A loop glutamate, just beyond a pair of cysteines, lies within the site that this nanobody faces on a bacterial YgiT-type zinc finger domain-containing protein. All structures and effects described here are predictions from a structural model, plausible but not verified by experiment.

Target sequence: MDRLQEEEKDMKCVICHGDEIKITDVKEEFTIGNDIIYVPIKVPVCKTCGERYYDRRTVQLLEEVEEKLIKTKSELKEVGKVLMYEVSHSL

Starting nanobody: QVQLQESGGGLVQAGGSLRLSCTTSGFTSRIRAVSWFRQAPGEEREFVGRIDASDGEARYADSVKGRFTISRDNAKNTFYLQMNSLKTEDTAVYYCAATEKFRNDLYWGQGTQVTVSS

Co-folded model of the target and the binder:
Amino acid sequence: MDRLQEEEKDMKCVICHGDEIKITDVKEEFTIGNDIIYVPIKVPVCKTCGERYYDRRTVQLLEEVEEKLIKTKSELKEVGKVLMYEVSHSL
Amino acid sequence: QVQLQESGGGLVQAGGSLRLSCTTSGFTSRIRAVSWFRQAPGEEREFVGRIDASDGEARYADSVKGRFTISRDNAKNTFYLQMNSLKTEDTAVYYCAATEKFRNDLYWGQGTQVTVSS
Repeated sequence: MDRLQEEEKDMKCVICHGDEIKITDVKEEFTIGNDIIYVPIKVPVCKTCGERYYDRRTVQLLEEVEEKLIKTKSELKEVGKVLMYEVSHSL
Repeated sequence: QVQLQESGGGLVQAGGSLRLSCTTSGFTSRIRAVSWFRQAPGEEREFVGRIDASDGEARYADSVKGRFTISRDNAKNTFYLQMNSLKTEDTAVYYCAATEKFRNDLYWGQGTQVTVSS
């Protein structure tokens, strides 16, 4: 449990050791029942391997959003559909 | 917590192929990504590749690009590392590791030995 070491090291990814970590707009994905819900946020992202980094405030926000989405979905904007094509005779 | 177990390691001839498996259990819906690492004796652990658990996007170290592919099974509890065109320098213990959604912690498997003979 040494999260401060990661934040004190200048710009090295803990996964791939890449040095290009940038604040990036991402869509955090939640699956609640049959729905996929995206929550747009800004977080540091390693541009080499794609790993995302979360500070304490961001973790708290996402956990609160997840709890709220389990209870109700009234604040959502529908942005698309996921459709299934069924093949009648698969081998 | 998330638990991981690698399997599928063994002895293979150079130029050959091998598929490793990383089976996940526990709170697997919390997995954001699975990464593969390898460690040869006397060397530091080396990143091999990472797959995003939601959209399936994978990225690889330059040393394995074009030869290794990471994928996930339909049940979403097993991740694979397909290793083709194997070289003696690919000999190592291979580890899978998971990152959890909204967290920065890694959870590690126990490793599986891959030996590539000439």

Residues are numbered sequentially along each chain, not by an antibody scheme. In the starting complex, the target glutamate, Glu51, forms salt bridges with binder Arg32 and Arg50. Binder Phe37, Phe47 and Leu106 gather around target Ile15, while CDR3 reaches toward a target strand and helix. Each trial places one mutation in the parent, the best design up to that point.

Trial 1 tests Arg59Leu in CDR2, where the arginine hydrogen-bonds to the backbone of target Lys47 and rests against Cys49. When introduced into this binder, Arg59Leu is predicted to impair binding, and it is not kept. The variant cannot be placed reliably on the target, so no contacts are available to explain the loss.

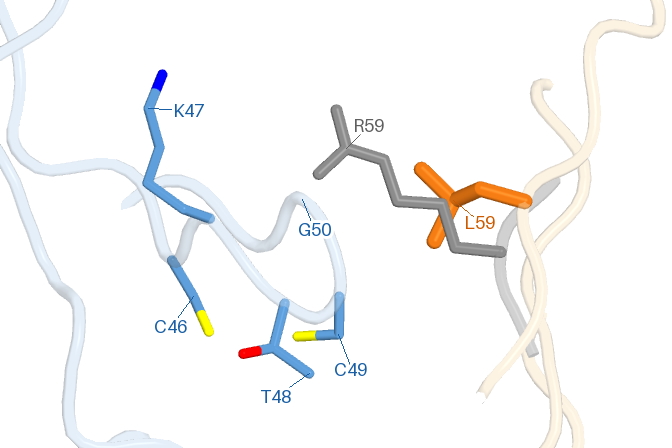
Arg59Leu beside target residues Cys46 to Gly50, with the old side chain in gray, the new one in orange and the target residues in blue. These views use one predicted model apiece and draw its polar contacts as dashes; the discussion ignores those that don't recur across predictions.

Trial 2 makes Arg32Gln in CDR1, replacing an arginine that pairs with target Glu51 and hydrogen-bonds to the Arg52 backbone. Relative to the parent, the mutation seems to favor complex formation in the model, and it is carried forward. The glutamine only grazes target Arg52 and Tyr54. Elsewhere, binder Arg50 and Arg59 gain contact with target Gly50, and binder Phe102 with target Tyr54, while binder Arg30 and Arg103 lose their salt bridges and Thr99 loosens from target Glu51. The smaller side chain may let the interface settle differently.

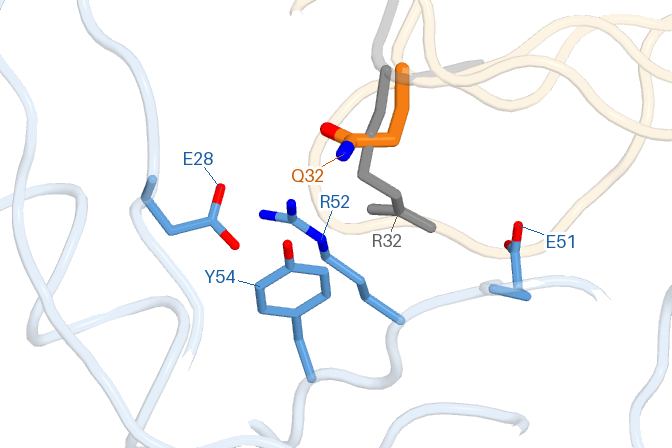
Arg32Gln with target Glu28, Glu51, Arg52 and Tyr54.

Trial 3 examines Asn104Tyr in CDR3. In the current parent, the asparagine hydrogen-bonds to target Glu51 and the Arg52 backbone and lies against Tyr53. One would expect this variant to bind far more weakly than the parent, so the asparagine stays. No dependable arrangement of the complex emerges; an aromatic ring may be too large for this polar niche.

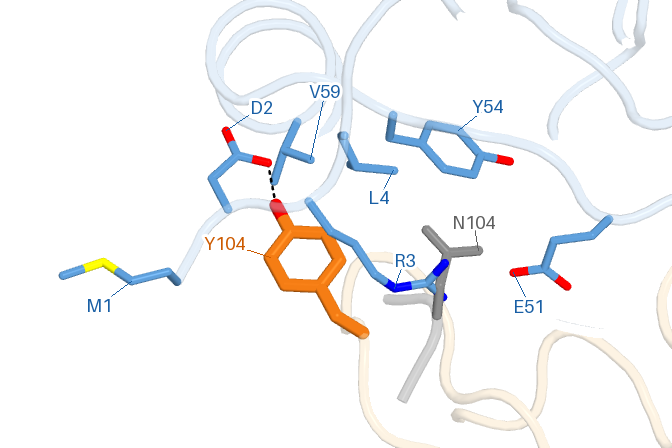
Asn104Tyr with target Glu51, Tyr54, Val59 and the target's N-terminal residues.

Trial 4 introduces Phe102Trp in CDR3, where the phenyl ring contacts target Phe30, Tyr54 and Leu62. In this binder, the mutation is predicted to improve binding, and the variant becomes the parent. The tryptophan keeps those partners, extends to target Val59 and Glu63, and hydrogen-bonds to Glu28. The indole probably covers more of this largely hydrophobic patch while offering its NH to the acidic rim.

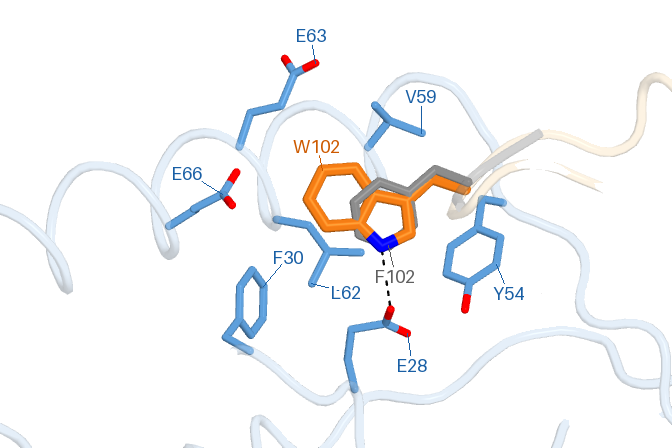
Phe102Trp among target Glu28, Phe30, Tyr54, Val59, Leu62 and Glu63.

Trial 5 tests Thr99Asn, at a CDR3 position in only faint contact with target Ile15 and Glu51. Relative to the parent, Thr99Asn appears to favor the modelled complex, and it is retained. The asparagine hydrogen-bonds to target Glu51, and binder Gln32 now bonds to both that glutamate and the target Arg52 backbone. The amide likely reaches a carboxylate that the shorter threonine cannot engage well, helping to organize the neighboring polar groups.

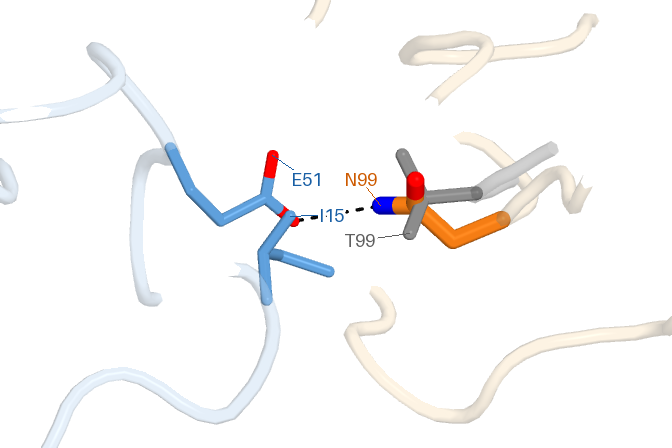
Thr99Asn next to target Ile15 and Glu51.

Trial 6 makes Trp102Leu. The parent's indole hydrogen-bonds to target Glu28 and lies against it, Phe30, Tyr54, Val59 and Leu62. The variant would be expected to bind more weakly than the parent and is set aside. Leucine retains target Tyr54, Val59 and Leu62 but misses Glu28 and Phe30, and binder Gln32 loses its hydrogen bonds. A new salt bridge from binder Lys101 to target Glu28 apparently does not make up for the missing aromatic surface.

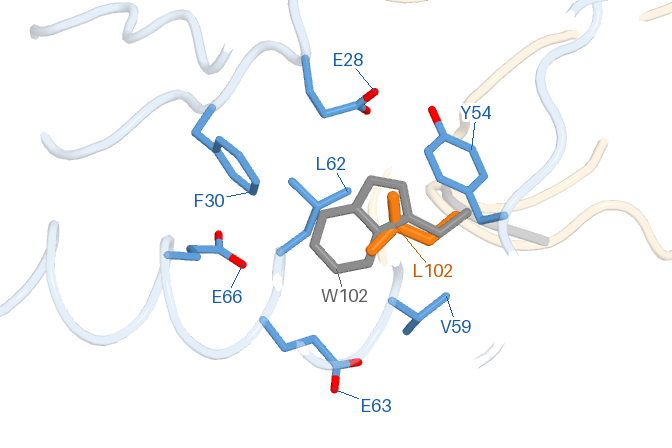
Trp102Leu with target Glu28, Phe30, Tyr54, Val59 and Leu62.

Trial 7, Trp102Lys, replaces the same indole, which spans the patch from target Glu28 to Leu62. When introduced into the parent, it impairs predicted binding, and tryptophan remains. The lysine contacts only target Tyr54, and binder Arg59 slips off target Gly50. Despite the nearby glutamates, a flexible charged chain seems a poor cover for this nonpolar surface.

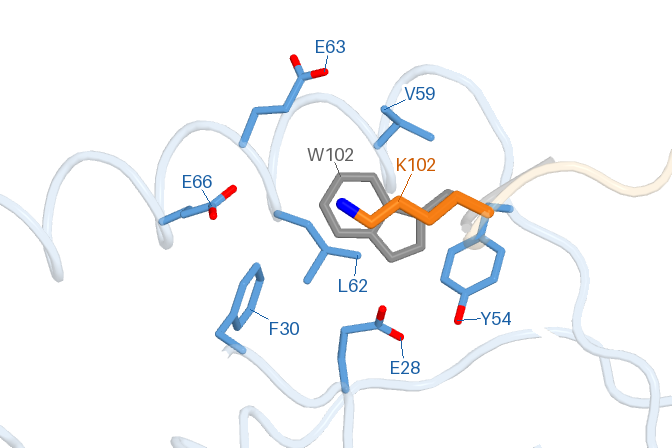
Trp102Lys with target Glu28, Phe30, Tyr54, Leu62 and Glu66.

Trial 8 examines Ser54Gly in CDR2, where the serine just brushes target Glu29. Relative to the parent, the mutation seems to leave predicted complex formation unaffected, and it is not adopted. Glycine is equally marginal to the interface, suggesting that the hydroxyl contributes little.

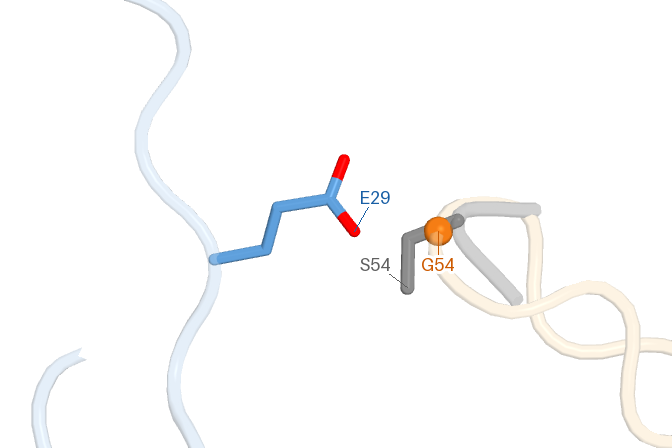
Ser54Gly near target Glu29.

Trial 9 tests Asn99His, exchanging the amide that hydrogen-bonds to target Glu51 for an imidazole. One would expect much weaker binding than with the parent, which stands. Histidine still bonds to the glutamate, but binder Gln32 trades its bonds to target Glu51 and Arg52 for one to Tyr54, and binder Arg50 loses its bond to the target Cys49 backbone. The bulkier ring may preserve its own contact at its neighbors' expense.

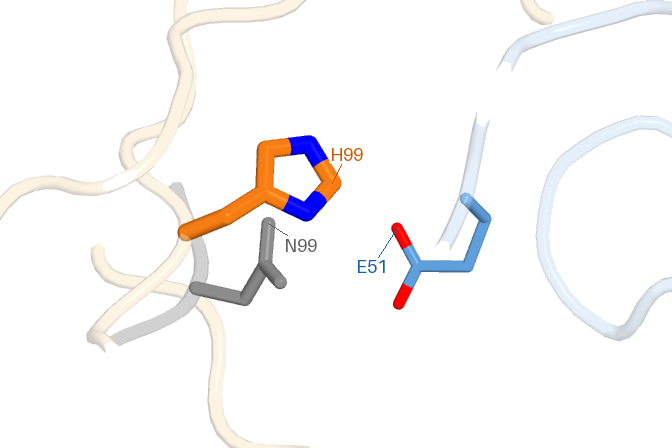
Asn99His and target Glu51.

Trial 10 introduces Arg59Met, where the arginine bonds to the backbone of target Lys47 and lies along Cys49 and Gly50. In this binder, the mutation has essentially no computed effect on binding, and the parent is unchanged. Methionine settles against target Thr48 and Cys49, and binder Arg30 gains a salt bridge to target Glu28. The arginine's hydrogen bond thus appears dispensable in this background.

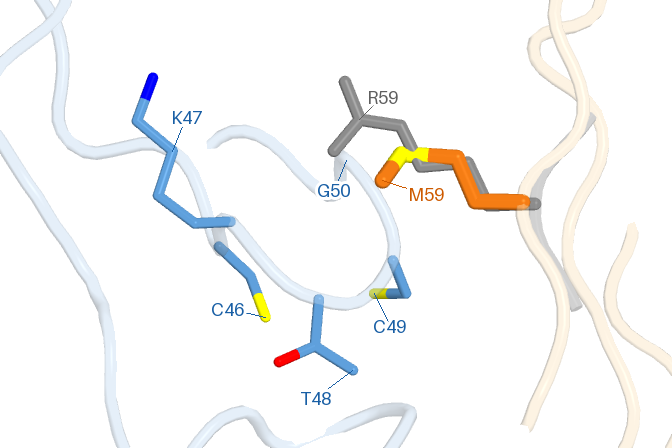
Arg59Met along target Lys47, Thr48, Cys49 and Gly50.

Trial 11 makes Arg59Ser, shortening the side chain that meets target Lys47, Cys49 and Gly50. Modelled complex formation seems about the same as for the parent, so arginine stays. Serine touches target Cys49 and hydrogen-bonds to its backbone, while binder Phe47 loses contact with that cysteine. These gains and losses may roughly cancel.

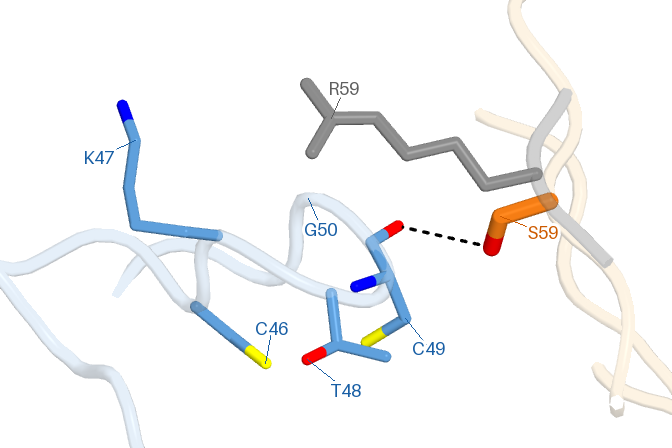
Arg59Ser beside target residues Cys46 to Gly50.

Trial 12 tests Ala33Asp in CDR1, where the alanine lies just within reach of target Glu51. Compared with the parent, the variant is expected to bind far more weakly, and it is rejected. The model finds no trustworthy binding geometry. A plausible cause is that the mutation puts both extra bulk and negative charge beside the target carboxylate.

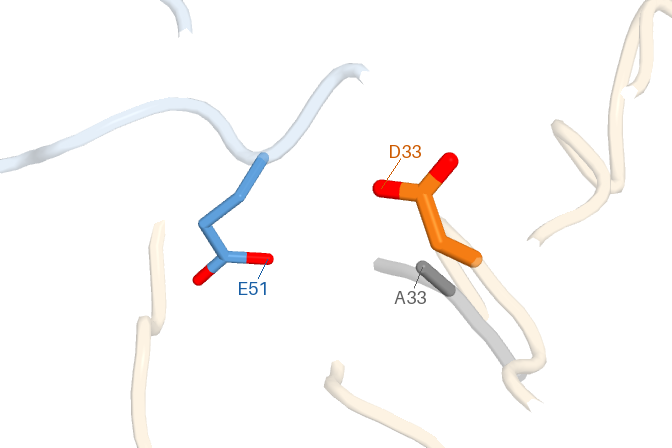
Ala33Asp and target Glu51.

Trial 13 examines Arg50Trp in CDR2. The arginine lies against target Cys49 and Glu51, bonding to the backbone of the former and forming a salt bridge with the latter. When introduced into this binder, Arg50Trp has no appreciable predicted effect on binding and is not carried forward. Tryptophan covers target Cys49 to Glu51 and hydrogen-bonds to the glutamate, while binder Arg30 pairs with target Glu28. A broad neutral donor can apparently stand in for the positive charge.

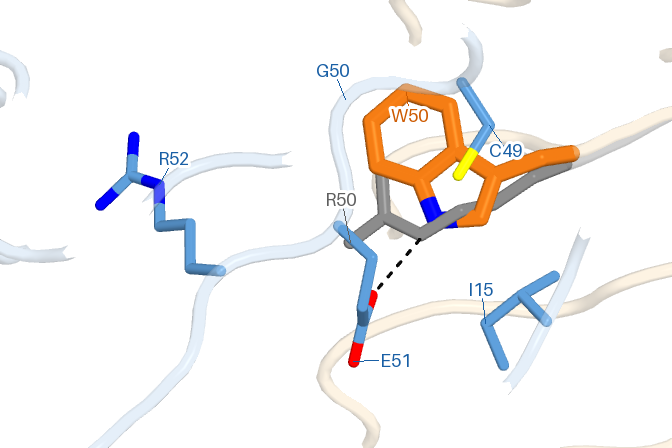
Arg50Trp with target Ile15, Cys49, Gly50, Glu51 and Arg52.

Trial 14 makes Asn104Asp, altering the amide that bonds to target Glu51 and the Arg52 backbone and contacts Tyr53. Relative to the parent, the mutation seems to disfavor complex formation in the model, and it is dropped. Aspartate rests against target Val14 and Tyr53 without the hydrogen bonds. Because its size is nearly the same, the likely cause is the exchange of a donor for a negative charge.

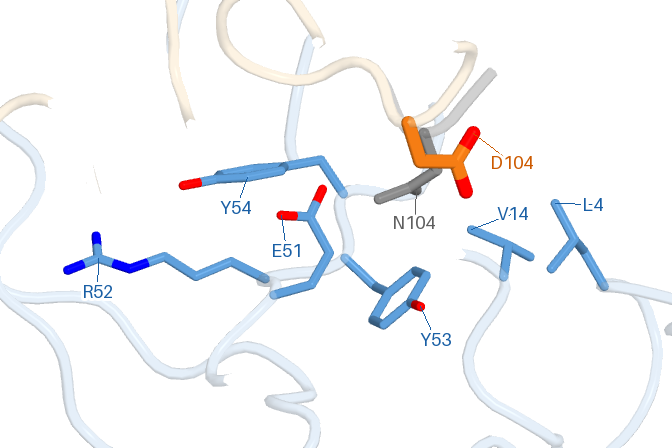
Asn104Asp with target Val14, Glu51, Arg52 and Tyr53.

Trial 15, Arg59Gly, removes the side chain that engages target Lys47, Cys49 and Gly50. One would expect this variant to bind about as tightly as the parent, which is kept. Glycine makes only glancing contact with target Thr48 and Cys49, implying that the position adds little. The cost of leucine in trial 1 arises in a different parent and remains unexplained.

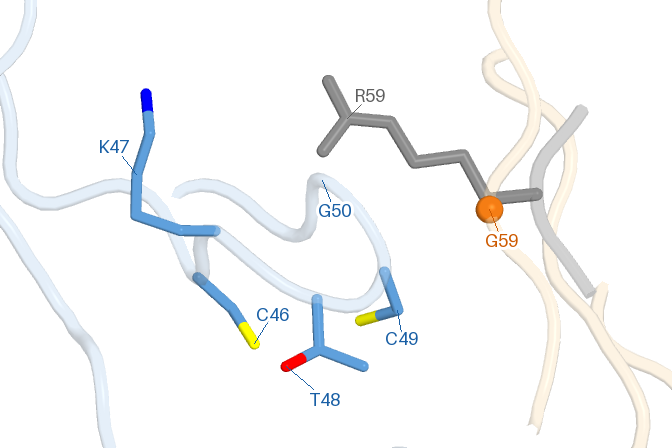
Arg59Gly near target Lys47, Thr48, Cys49 and Gly50.

Trial 16 tests Leu106Trp in CDR3, where the leucine sits against target Ile15. Placed in this binder, the mutation is predicted to impair binding severely, so leucine stays. The complex has no well-defined arrangement. With binder Phe37 and Phe47 already around the same isoleucine, there may be no room for an indole.

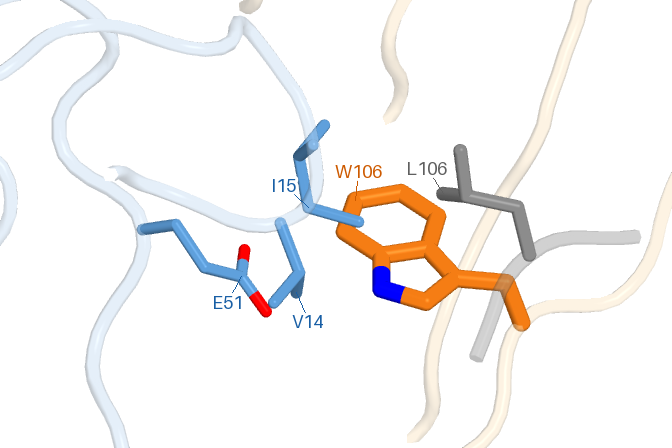
Leu106Trp with target Val14, Ile15 and Glu51.

Trial 17 introduces Trp102Tyr at the ring that bonds to target Glu28 and covers Phe30, Tyr54, Val59 and Leu62. Relative to the parent, it appears to leave computed complex formation unaffected, and tryptophan is retained. Tyrosine contacts target Tyr54, Val59 and Leu62, while binder Arg30 and Lys101 form salt bridges to target Glu66 and Glu28, respectively. Leucine reaches the same residues yet fares worse, so the aromatic ring, the Arg30 bridge or the preserved bonds of binder Gln32 may make the difference.

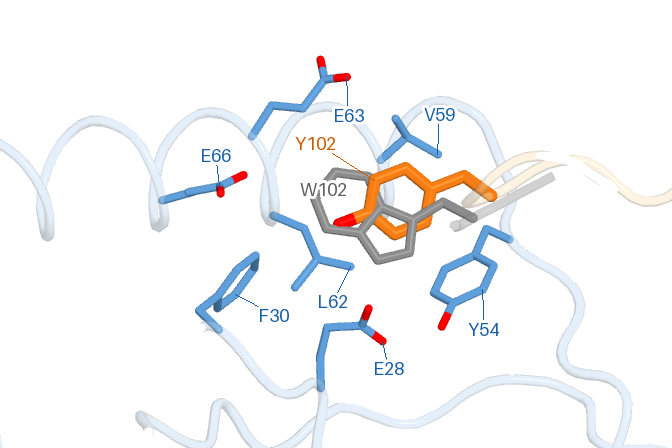
Trp102Tyr among target Glu28, Phe30, Tyr54, Val59, Leu62 and Glu66.

Trial 18 examines Arg30Leu in CDR1, where the arginine now hydrogen-bonds to the backbone of target Glu29. The variant is expected to bind about as tightly as the parent and does not replace it. Leucine finds no lasting partner on the target, which suggests that this position is peripheral.

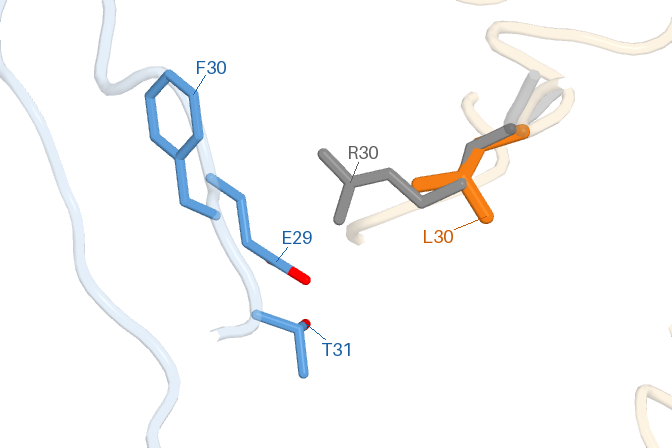
Arg30Leu near target Glu29, Phe30 and Thr31.

Trial 19 makes Asn99Asp, at the amide that hydrogen-bonds to target Glu51. When introduced into this binder, it is predicted to impair binding greatly and is not kept. The aspartate brings its negative charge close to the glutamate, and binder Gln32 turns from target Glu51 and Arg52 to Tyr54. Binder Trp102 shifts from target Val59 to Glu66, and binder Arg59 gains a bond to the target Cys46 backbone. Charge repulsion probably unsettles the polar network.

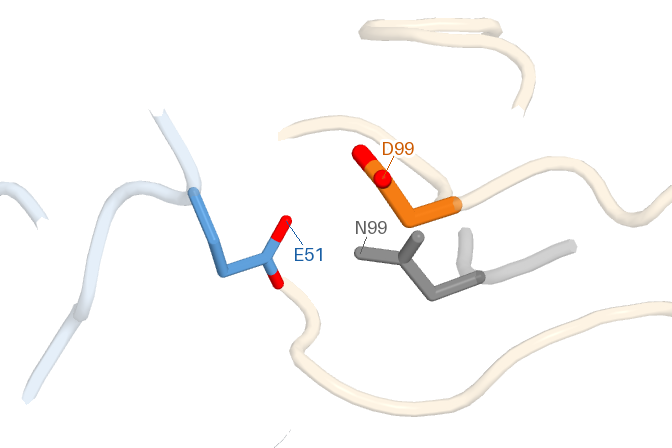
Asn99Asp and target Glu51.

The best design overall is Arg32Gln/Thr99Asn/Phe102Trp. Its predicted binding is far better than that of the starting nanobody, although its interface is modelled with only moderate confidence.

Final nanobody: QVQLQESGGGLVQAGGSLRLSCTTSGFTSRIQAVSWFRQAPGEEREFVGRIDASDGEARYADSVKGRFTISRDNAKNTFYLQMNSLKTEDTAVYYCAANEKWRNDLYWGQGTQVTVSS

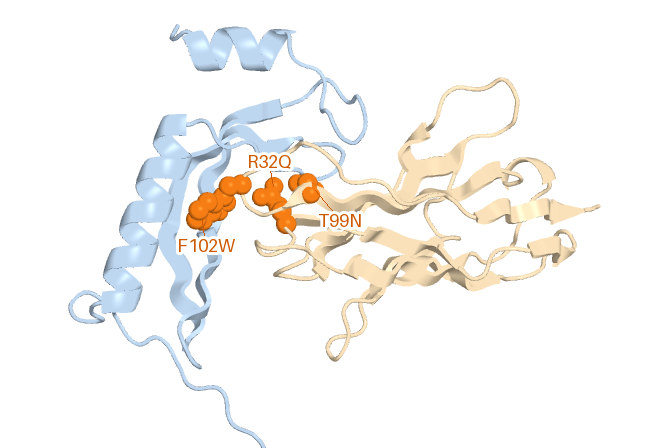
The whole final complex, with the target in pale blue, the binder in pale orange and the side chains that differ from the start as orange spheres.

The predictions favor a binder that surrounds target Glu51 with well-fitted hydrogen-bond donors: the neutral amides of Gln32, Asn99 and Asn104, joined by arginine or tryptophan at position 50. They also favor tryptophan or tyrosine at binder position 102, over target Tyr54, Val59 and Leu62, and leucine at binder position 106, which meets target Ile15 alongside the untested framework residues Phe37 and Phe47. Binder positions 30, 54 and 59 appear more permissive, apart from leucine at 59 in the starting design. The changes to avoid in the binder are acidic side chains at 33, 99 or 104, bulky rings at 99, 104 or 106, and loss of the aromatic ring at 102.